# Fitting a minibinder to a DUF1858 domain

The site on this bacterial DUF1858 domain-containing protein mixes greasy leucine and methionine side chains, charged groups and a loop with exposed backbone. A binder has to cover the nonpolar surface while compensating any polar groups it takes out of water.

Target sequence: MKKVTEDMTIAEVLKMDREVAGIFMKYGLHCLGCPGATMESISDAGNVHGIDVSLLIADLNKHFESN

Starting binder, 94 residues: SSRRDRIKIYIIFLIERTNGLRIFTRRMARDPNVSVATVRKAIANGEWMLDEINELIEEVPNDRELRRMLLKARRILRALLRILRRILRRARRR

Predicted structure:
């Protein structure tokens, strides 16, 4: 069972399953303007944009538990 | 949702991030003090997206709409990477 942690990068999680891009878009992470956001941790990307990182992580892990 | 719909969502995700990189690239081109580290991160981001786009092109060879979207994004990314590499050379000379 794969488990996503907030220390992982968006790119790493997308490599696990690109279909989670829809979850990232739900939280607005497709609109990040900074040059390294895909290659930075989920926690860093979420904190910069005021995203509830705990909720995002829960949604991501629910996806991997169901799929 | 269908496999096609899920692929299209991912393509849209990549296109939007490409648009963000374009804005950042223009800002960095005008900033004489941008750091080597910042430019290197932008290049890594663009190269990652380019690799993803190239994979997707092979996954939808007969879908004219999705292929057109991907080819356009690829052209933009290639142009951005050329500009970013010039900015990197400028930054390293300081």
């Amino acid at each position: 069972m794969k488990k996503v942690t907030e220390d992982m990068t968006i790119a790493e999680v997308l490599k696990m399953d690109r279909e989670v891009a829809g979850i990232f878009m739900k939280y607005g992470l497709h609109c990040l303007g900074c040059p390294g956001a895909t290659m930075e941790s989920i926690s860093d990307a979420g904190n910069v944009h005021g995203i509830d990182v705990s909720l995002l992580i829960a949604d991501l892990n629910k996806h991997f538990e169901s799929n | 949702s269908s496999r096609r719909d899920r692929i299209k969502i991912y393509i849209i995700f990549l296109i939007e991030r490409t648009n963000g990189l374009r804005i950042f690239t223009r800002r960095m081109a005008r900033d004489p003090n941008v750091s080597v580290a910042t430019v290197r991160k932008a290049i890594a981001n663009g190269e990652w997206m380019l690799d993803e786009i190239n994979e997707l092109i092979e996954e939808v060879p007969n879908d004219r709409e999705l292929r057109r979207m991907l080819l356009k994004a690829r052209r933009i990314l290639r142009a951005l990477l050329r500009i970013l590499r010039r900015i990197l050379r400028r930054a390293r000379r300081r």

Every structure and binding effect described here is computed, not measured. Each variant edits the running best, initially the starting binder.

## 1. Arg17→Ile/Phe24→His

In binder helix 1, Arg17 touches target His30 and hydrogen-bonds to Thr38 and the Leu29 backbone, while binder Phe24 rests on target Gly33 and Pro35. With both edits, predicted binding rises sharply, and this variant becomes the running best.

Ile17 meets target His30 and Ala37. His24 keeps the old ring's contacts and hydrogen-bonds to the target Cys34 backbone, and helix 2 gains contacts with target Gly36 and Met39. The binder may sit more snugly on the loop, though this variant alone cannot credit either edit.

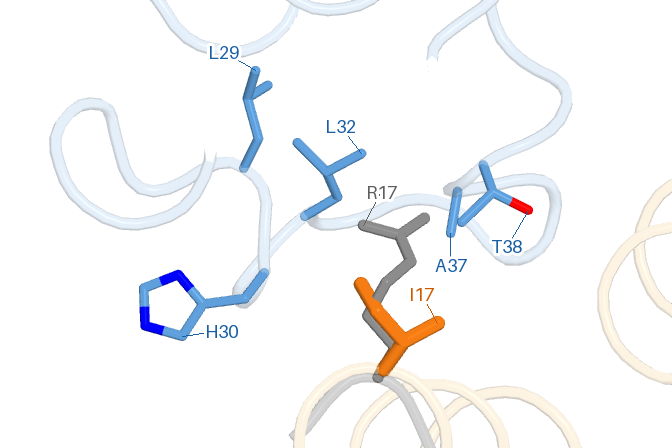
Arg17→Ile, old side chain gray and new orange, with target Leu29, His30, Ala37 and Thr38 in blue. In every panel, a dashed line is a polar contact in that particular model; the description keeps to bonds found in a majority of the models.

## 2. Trp48→Phe

Trp48, in binder helix 2, lies against target Ala11, Leu14, Thr38 and Met39. The predicted outcome is a gain over the running best, and the edit is carried forward.

Phe48 keeps those partners and adds target Lys15, while binder Lys41 reaches target Met39. The smaller ring probably fits better between the target's helix and loop.

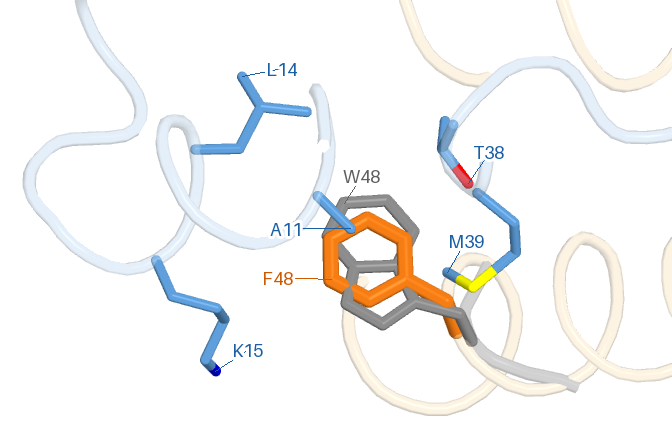
Trp48→Phe among target Ala11, Leu14, Lys15, Thr38 and Met39.

## 3. Arg6→His

Arg6, early in binder helix 1, forms a salt bridge with target Glu19. Histidine here leaves modelled binding flat against the running best. His6 hydrogen-bonds to the same glutamate, so either that bond compensates or the bridge contributes little.

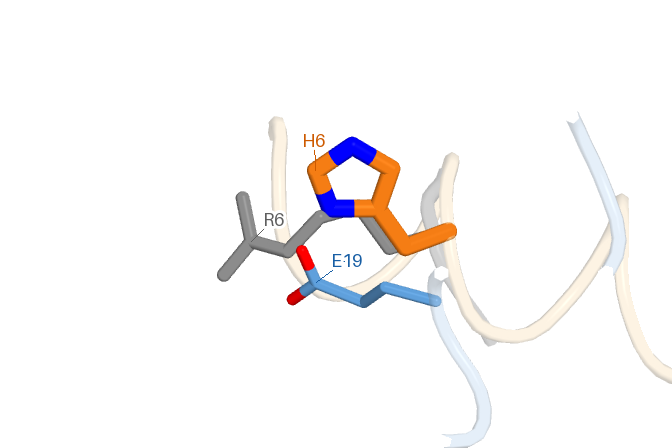
Arg6→His beside target Glu19.

## 4. Ile9→Thr/Glu16→Asp

In helix 1, Ile9 grazes target Gly22 and Met25, and Glu16 leans on target His30. With both replaced, predicted binding holds steady. Thr9 and Asp16 keep the same contacts, suggesting that the extra side-chain length is dispensable.

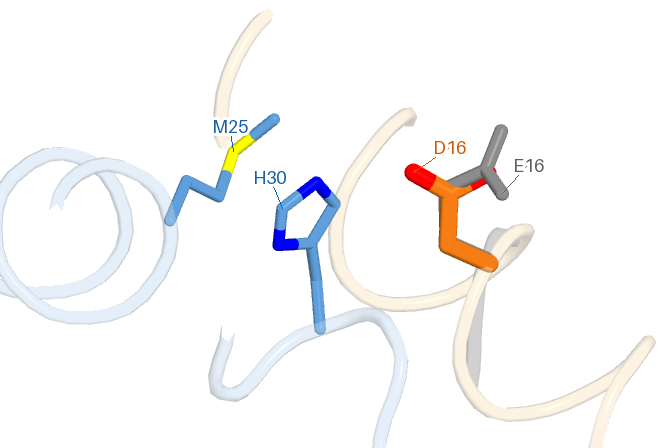
Glu16→Asp with target Met25 and His30.

## 5. Ile17→Gln/Ala42→Phe

Ile17 touches target His30 and Ala37, and Ala42, in helix 2, touches target Pro35. The computed result is a large loss against the running best.

Gln17 instead contacts target Thr38 and bonds to the Leu29 backbone, much as arginine does. Phe42 stays on the proline, but binder Lys41 loses its salt bridge to target Glu40, and binder Asn45 its bond to the target Pro35 backbone. Polarity at 17, crowding at 42 or both could be responsible.

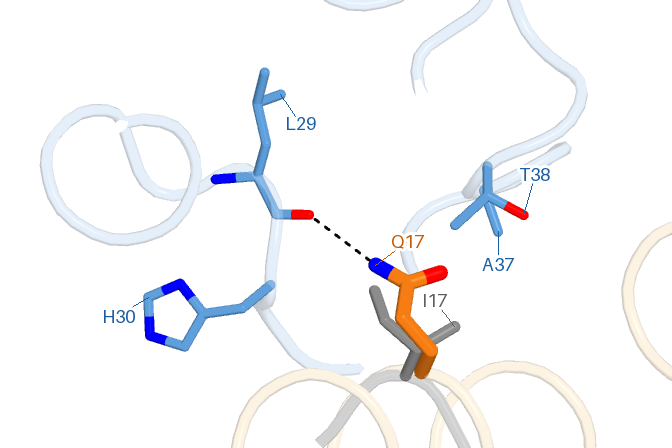
Ile17→Gln near target Leu29, His30, Ala37 and Thr38.

## 6. Arg6→Asn/Phe13→Thr

Arg6 pairs with target Glu19, while Phe13, in helix 1, nestles among target Leu14, Ala21, Phe24, Met25 and His30. These edits send predicted binding far below the running best.

No reliable bound arrangement emerges, so the new contacts are unknown. Removing a ring from a nonpolar patch is the likelier cause, although the edits are not separated.

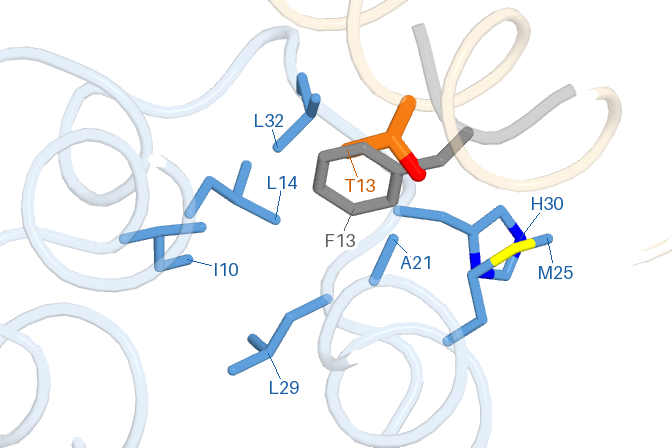
Phe13→Thr with target Leu14, Ala21, Met25 and His30.

## 7. Ile12→Leu/Phe13→Ile

Ile12 only brushes target Met25, part of the patch that binder Phe13 covers. With this pair, modelled binding drops steeply.

Leu12 makes no lasting contact, and Ile13 retains only target Ala21 and Met25. Binder Ile17 also loses target His30, and binder His24 loses target Gly33. Hydrophobicity without the ring's reach may be insufficient at 13.

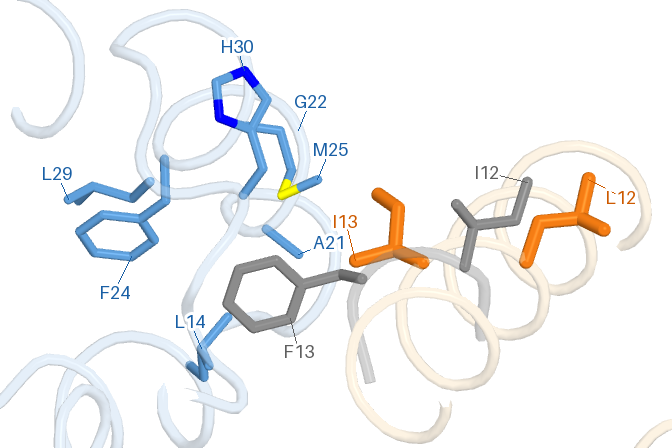
Ile12→Leu/Phe13→Ile facing target Leu14, Ala21, Phe24, Met25 and His30.

## 8. Ile9→Val

Ile9 sits at the fringe of target Gly22 and Met25. Compared with the running best, the prediction is a wash. Val9 makes the same faint contacts, so the missing carbon probably buries little surface.

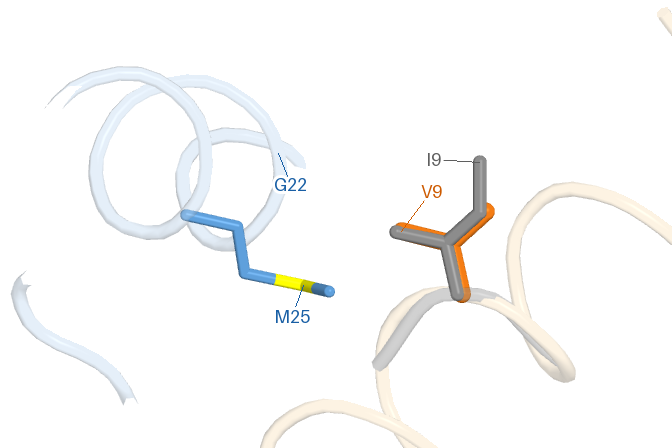
Ile9→Val near target Gly22 and Met25.

## 9. His24→Phe

Binder His24 lies along target Gly33, Cys34 and Pro35, hydrogen-bonding to the glycine and cysteine backbones. Restoring phenylalanine leaves computed binding level, and the running best keeps histidine.

The phenyl ring covers the same stretch without those bonds, which may merely replace bonds to water. This points to Arg17→Ile as the main source of the gain in variant 1.

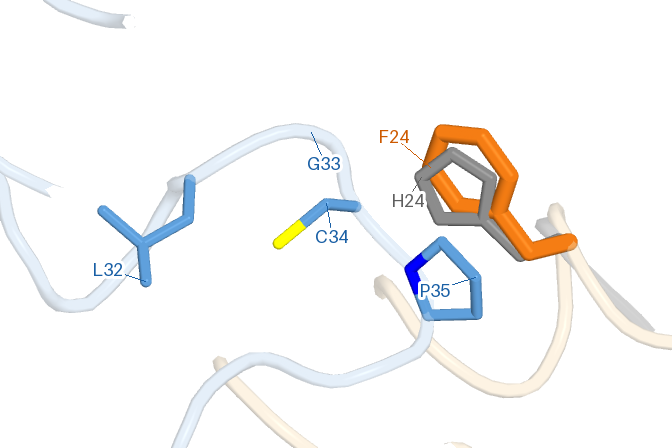
His24→Phe along target Gly33, Cys34 and Pro35.

## 10. Ile17→Arg/Phe48→Leu

Ile17 contacts target His30 and Ala37, and Phe48 sits among target Ala11, Leu14, Lys15, Thr38 and Met39. With both edited, predicted binding falls heavily.

The binder cannot be placed with confidence. Both sites exchange a favored residue, so a charge at 17 and the missing ring at 48 may each contribute.

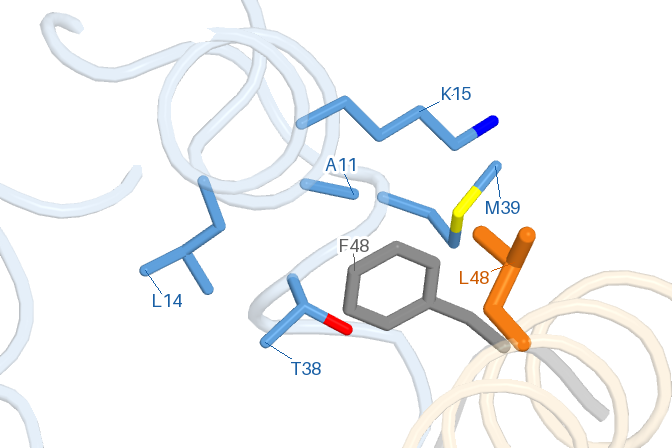
Phe48→Leu amid target Ala11, Leu14, Lys15, Thr38 and Met39.

## 11. Leu56→Tyr

Leu56, in helix 2, scarcely reaches target Arg18. The modelled outcome is a large loss relative to the running best.

Tyr56 presses against that arginine, but binder Ile17 loses target Ala37, and binder Lys41 and Ala44 lose target Met39. Added bulk at this edge plausibly levers the binder away from the loop.

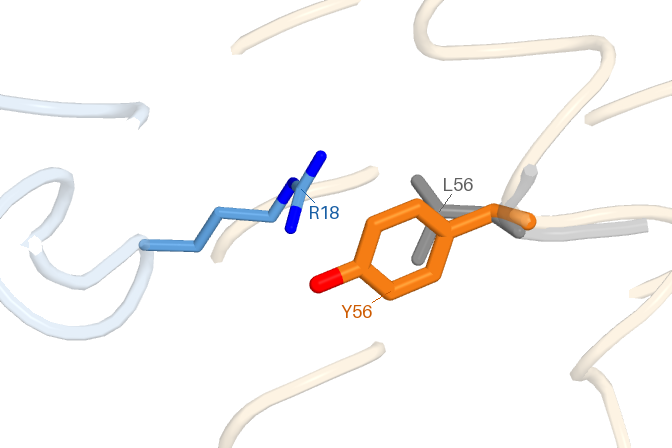
Leu56→Tyr beside target Arg18.

## 12. Arg6→Ala/Ile7→Thr

Arg6 bridges to target Glu19, while its neighbor Ile7 has no persistent target contact. The pair leaves predicted binding flat. Ala6 still touches the glutamate and Thr7 stays off the target, suggesting that the salt bridge is expendable.

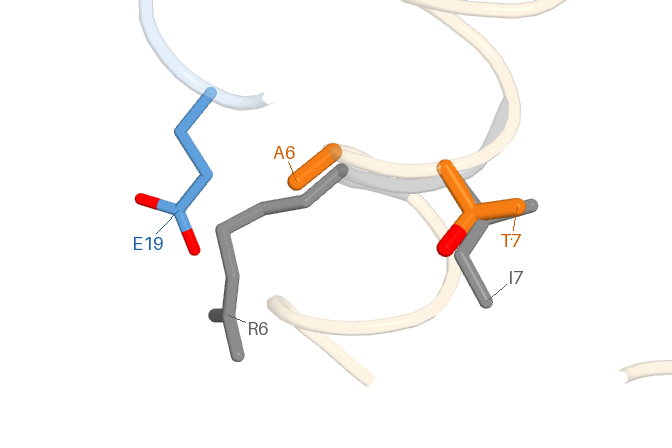
Arg6→Ala/Ile7→Thr with target Glu19.

## 13. Glu55→Lys/Leu56→Ile

In helix 2, Glu55 forms salt bridges with target Lys15 and Arg18, and binder Leu56 skims that arginine. With both changed, computed binding holds steady.

Lys55 and Ile56 only graze target Arg18. The lost bridges are probably weakened by surrounding water, and isoleucine, unlike tyrosine, adds no bulk.

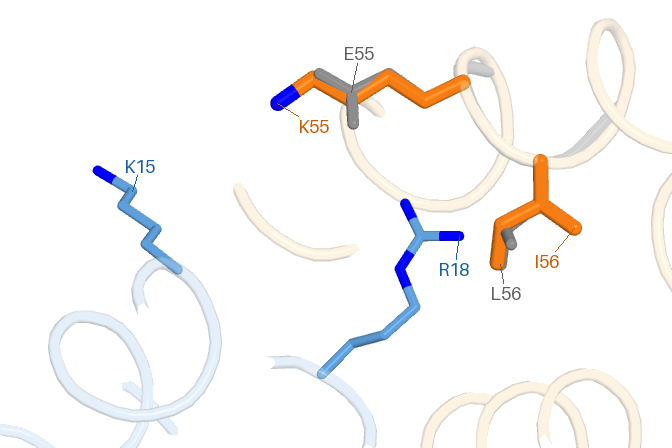
Glu55→Lys/Leu56→Ile near target Lys15 and Arg18.

## 14. Phe48→Ile/Glu52→Asp

Phe48 occupies the space around target Leu14 and Met39, and Glu52, a helical turn away, pairs with target Lys15. The prediction is a large loss against the running best.

No dependable complex is available to show new contacts. Isoleucine may fill the space poorly, but the shorter acid at 52 could also matter.

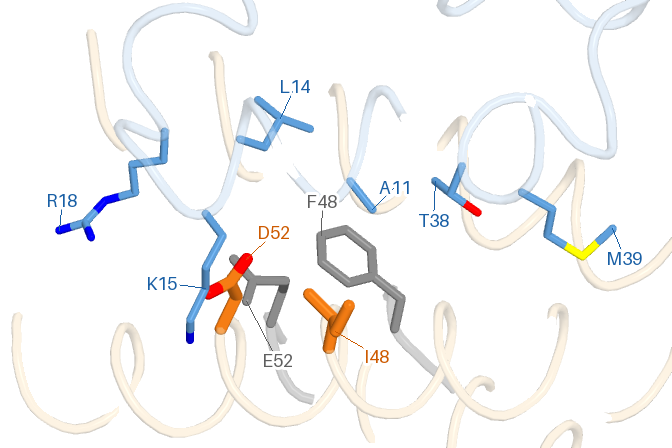
Phe48→Ile/Glu52→Asp with target Leu14, Lys15, Arg18, Thr38 and Met39.

## 15. Phe13→Ala

Phe13 spans target Leu14, Ala21, Phe24, Met25 and His30. Alanine here takes modelled binding far below the running best.

Ala13 reaches only target Met25, and binder His24 loses its hold on target Gly33. This single edit isolates the ring's importance, which likely comes from burying the nonpolar patch.

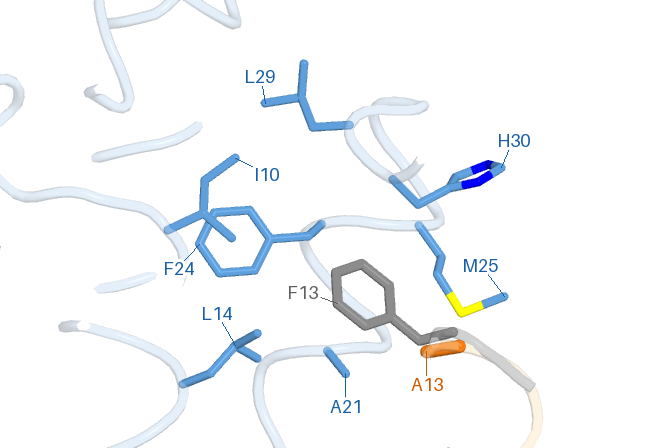
Phe13→Ala opposite target Leu14, Ala21, Phe24, Met25 and His30.

## 16. Arg6→Asp/Ala44→Leu

Arg6 pairs with target Glu19, and Ala44, in helix 2, touches target Met39. After both edits, predicted binding stays about the same.

Asp6 puts a like charge beside the glutamate, and Leu44 remains on the methionine. Water may screen the repulsion, though offsetting effects cannot be excluded.

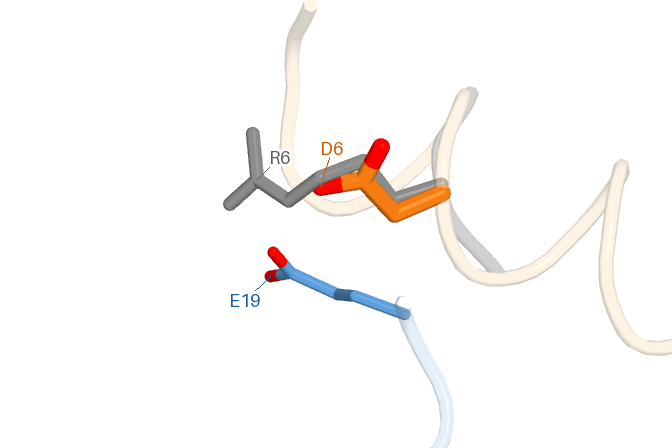
Arg6→Asp next to target Glu19.

## 17. His24→Trp/Phe48→Val

His24 lines target Gly33 through Pro35, while Phe48 contacts both the target helix around Leu14 and the loop at Thr38 and Met39. The computed outcome is a large loss.

Trp24 keeps the loop packing and the bond to target Gly33. Val48 touches only target Met39, and binder Lys41 slips off target Gly36 and Met39. Underfilling at 48 seems the likelier cause, though tryptophan is not cleared.

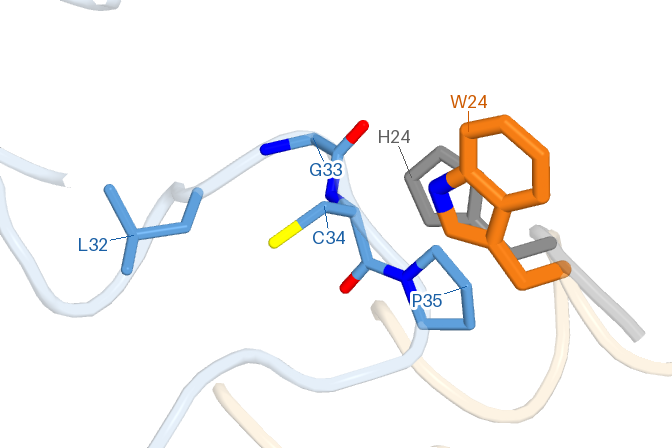
His24→Trp against target Gly33, Cys34 and Pro35.

## 18. Arg6→Val

Arg6 makes its salt bridge to target Glu19. Valine here leaves expected binding flat against the running best. Val6 still touches the glutamate, and binder Glu52 gains a bridge to target Arg18. Charge at 6 again appears unnecessary.

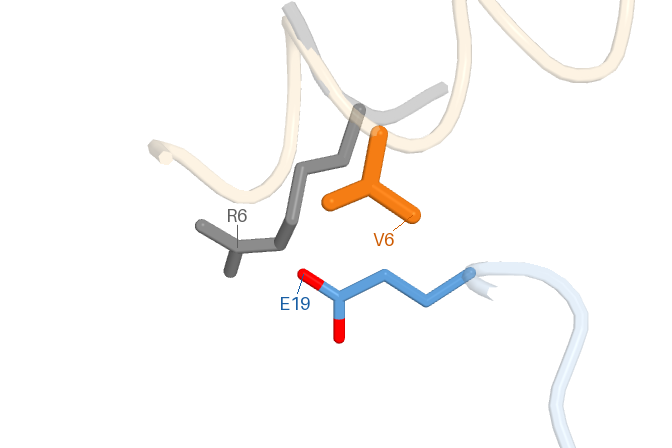
Arg6→Val alongside target Glu19.

## 19. Glu55→Gln

Glu55 pairs with target Lys15 and Arg18. With the neutral amide, predicted binding holds steady. Gln55 retains only a glancing contact with the arginine, supporting the inference that these bridges add little.

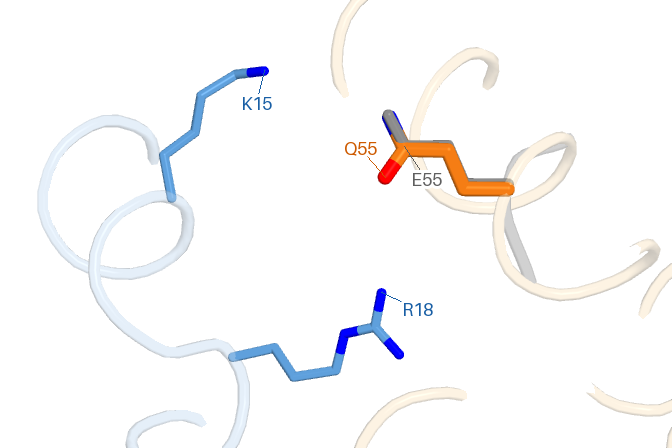
Glu55→Gln with target Lys15 and Arg18.

## What the predictions favor

The overall best is variant 2, carrying Arg17→Ile/Phe24→His/Trp48→Phe. Its interface is modelled with confidence, and its predicted binding is far better than the starting binder's.

Final sequence: SSRRDRIKIYIIFLIEITNGLRIHTRRMARDPNVSVATVRKAIANGEFMLDEINELIEEVPNDRELRRMLLKARRILRALLRILRRILRRARRR

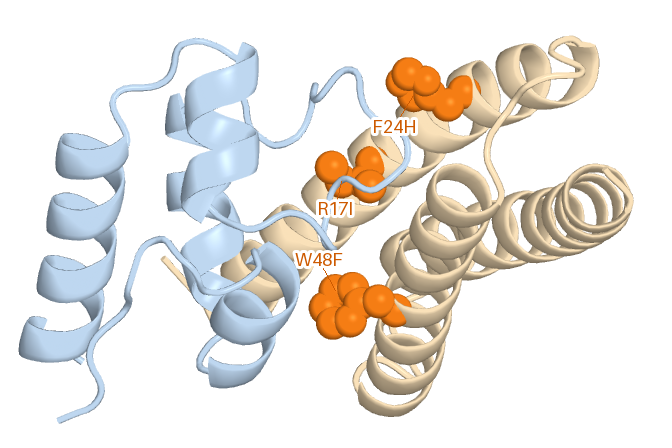
The final complex, with the target pale blue, the binder pale orange and side chains that differ from the start as orange spheres.

The predictions favor a well-fitted nonpolar core: binder Phe13 on the patch around target Leu14 and Met25, binder Phe48 between target Leu14 and Met39, and probably binder Ile17 against target His30 and Ala37. At 48, phenylalanine beats tryptophan, and every aliphatic replacement fares badly, though always alongside another edit. At binder position 24, histidine and phenylalanine cover the loop about equally well.

Binder positions 6 and 55 tolerate losing their salt bridges, and 9 accepts smaller side chains. The changes to avoid are removing the ring at 13 or 48, putting tyrosine's bulk at 56 and, less certainly, placing a long polar side chain at 17 or a large ring at 42.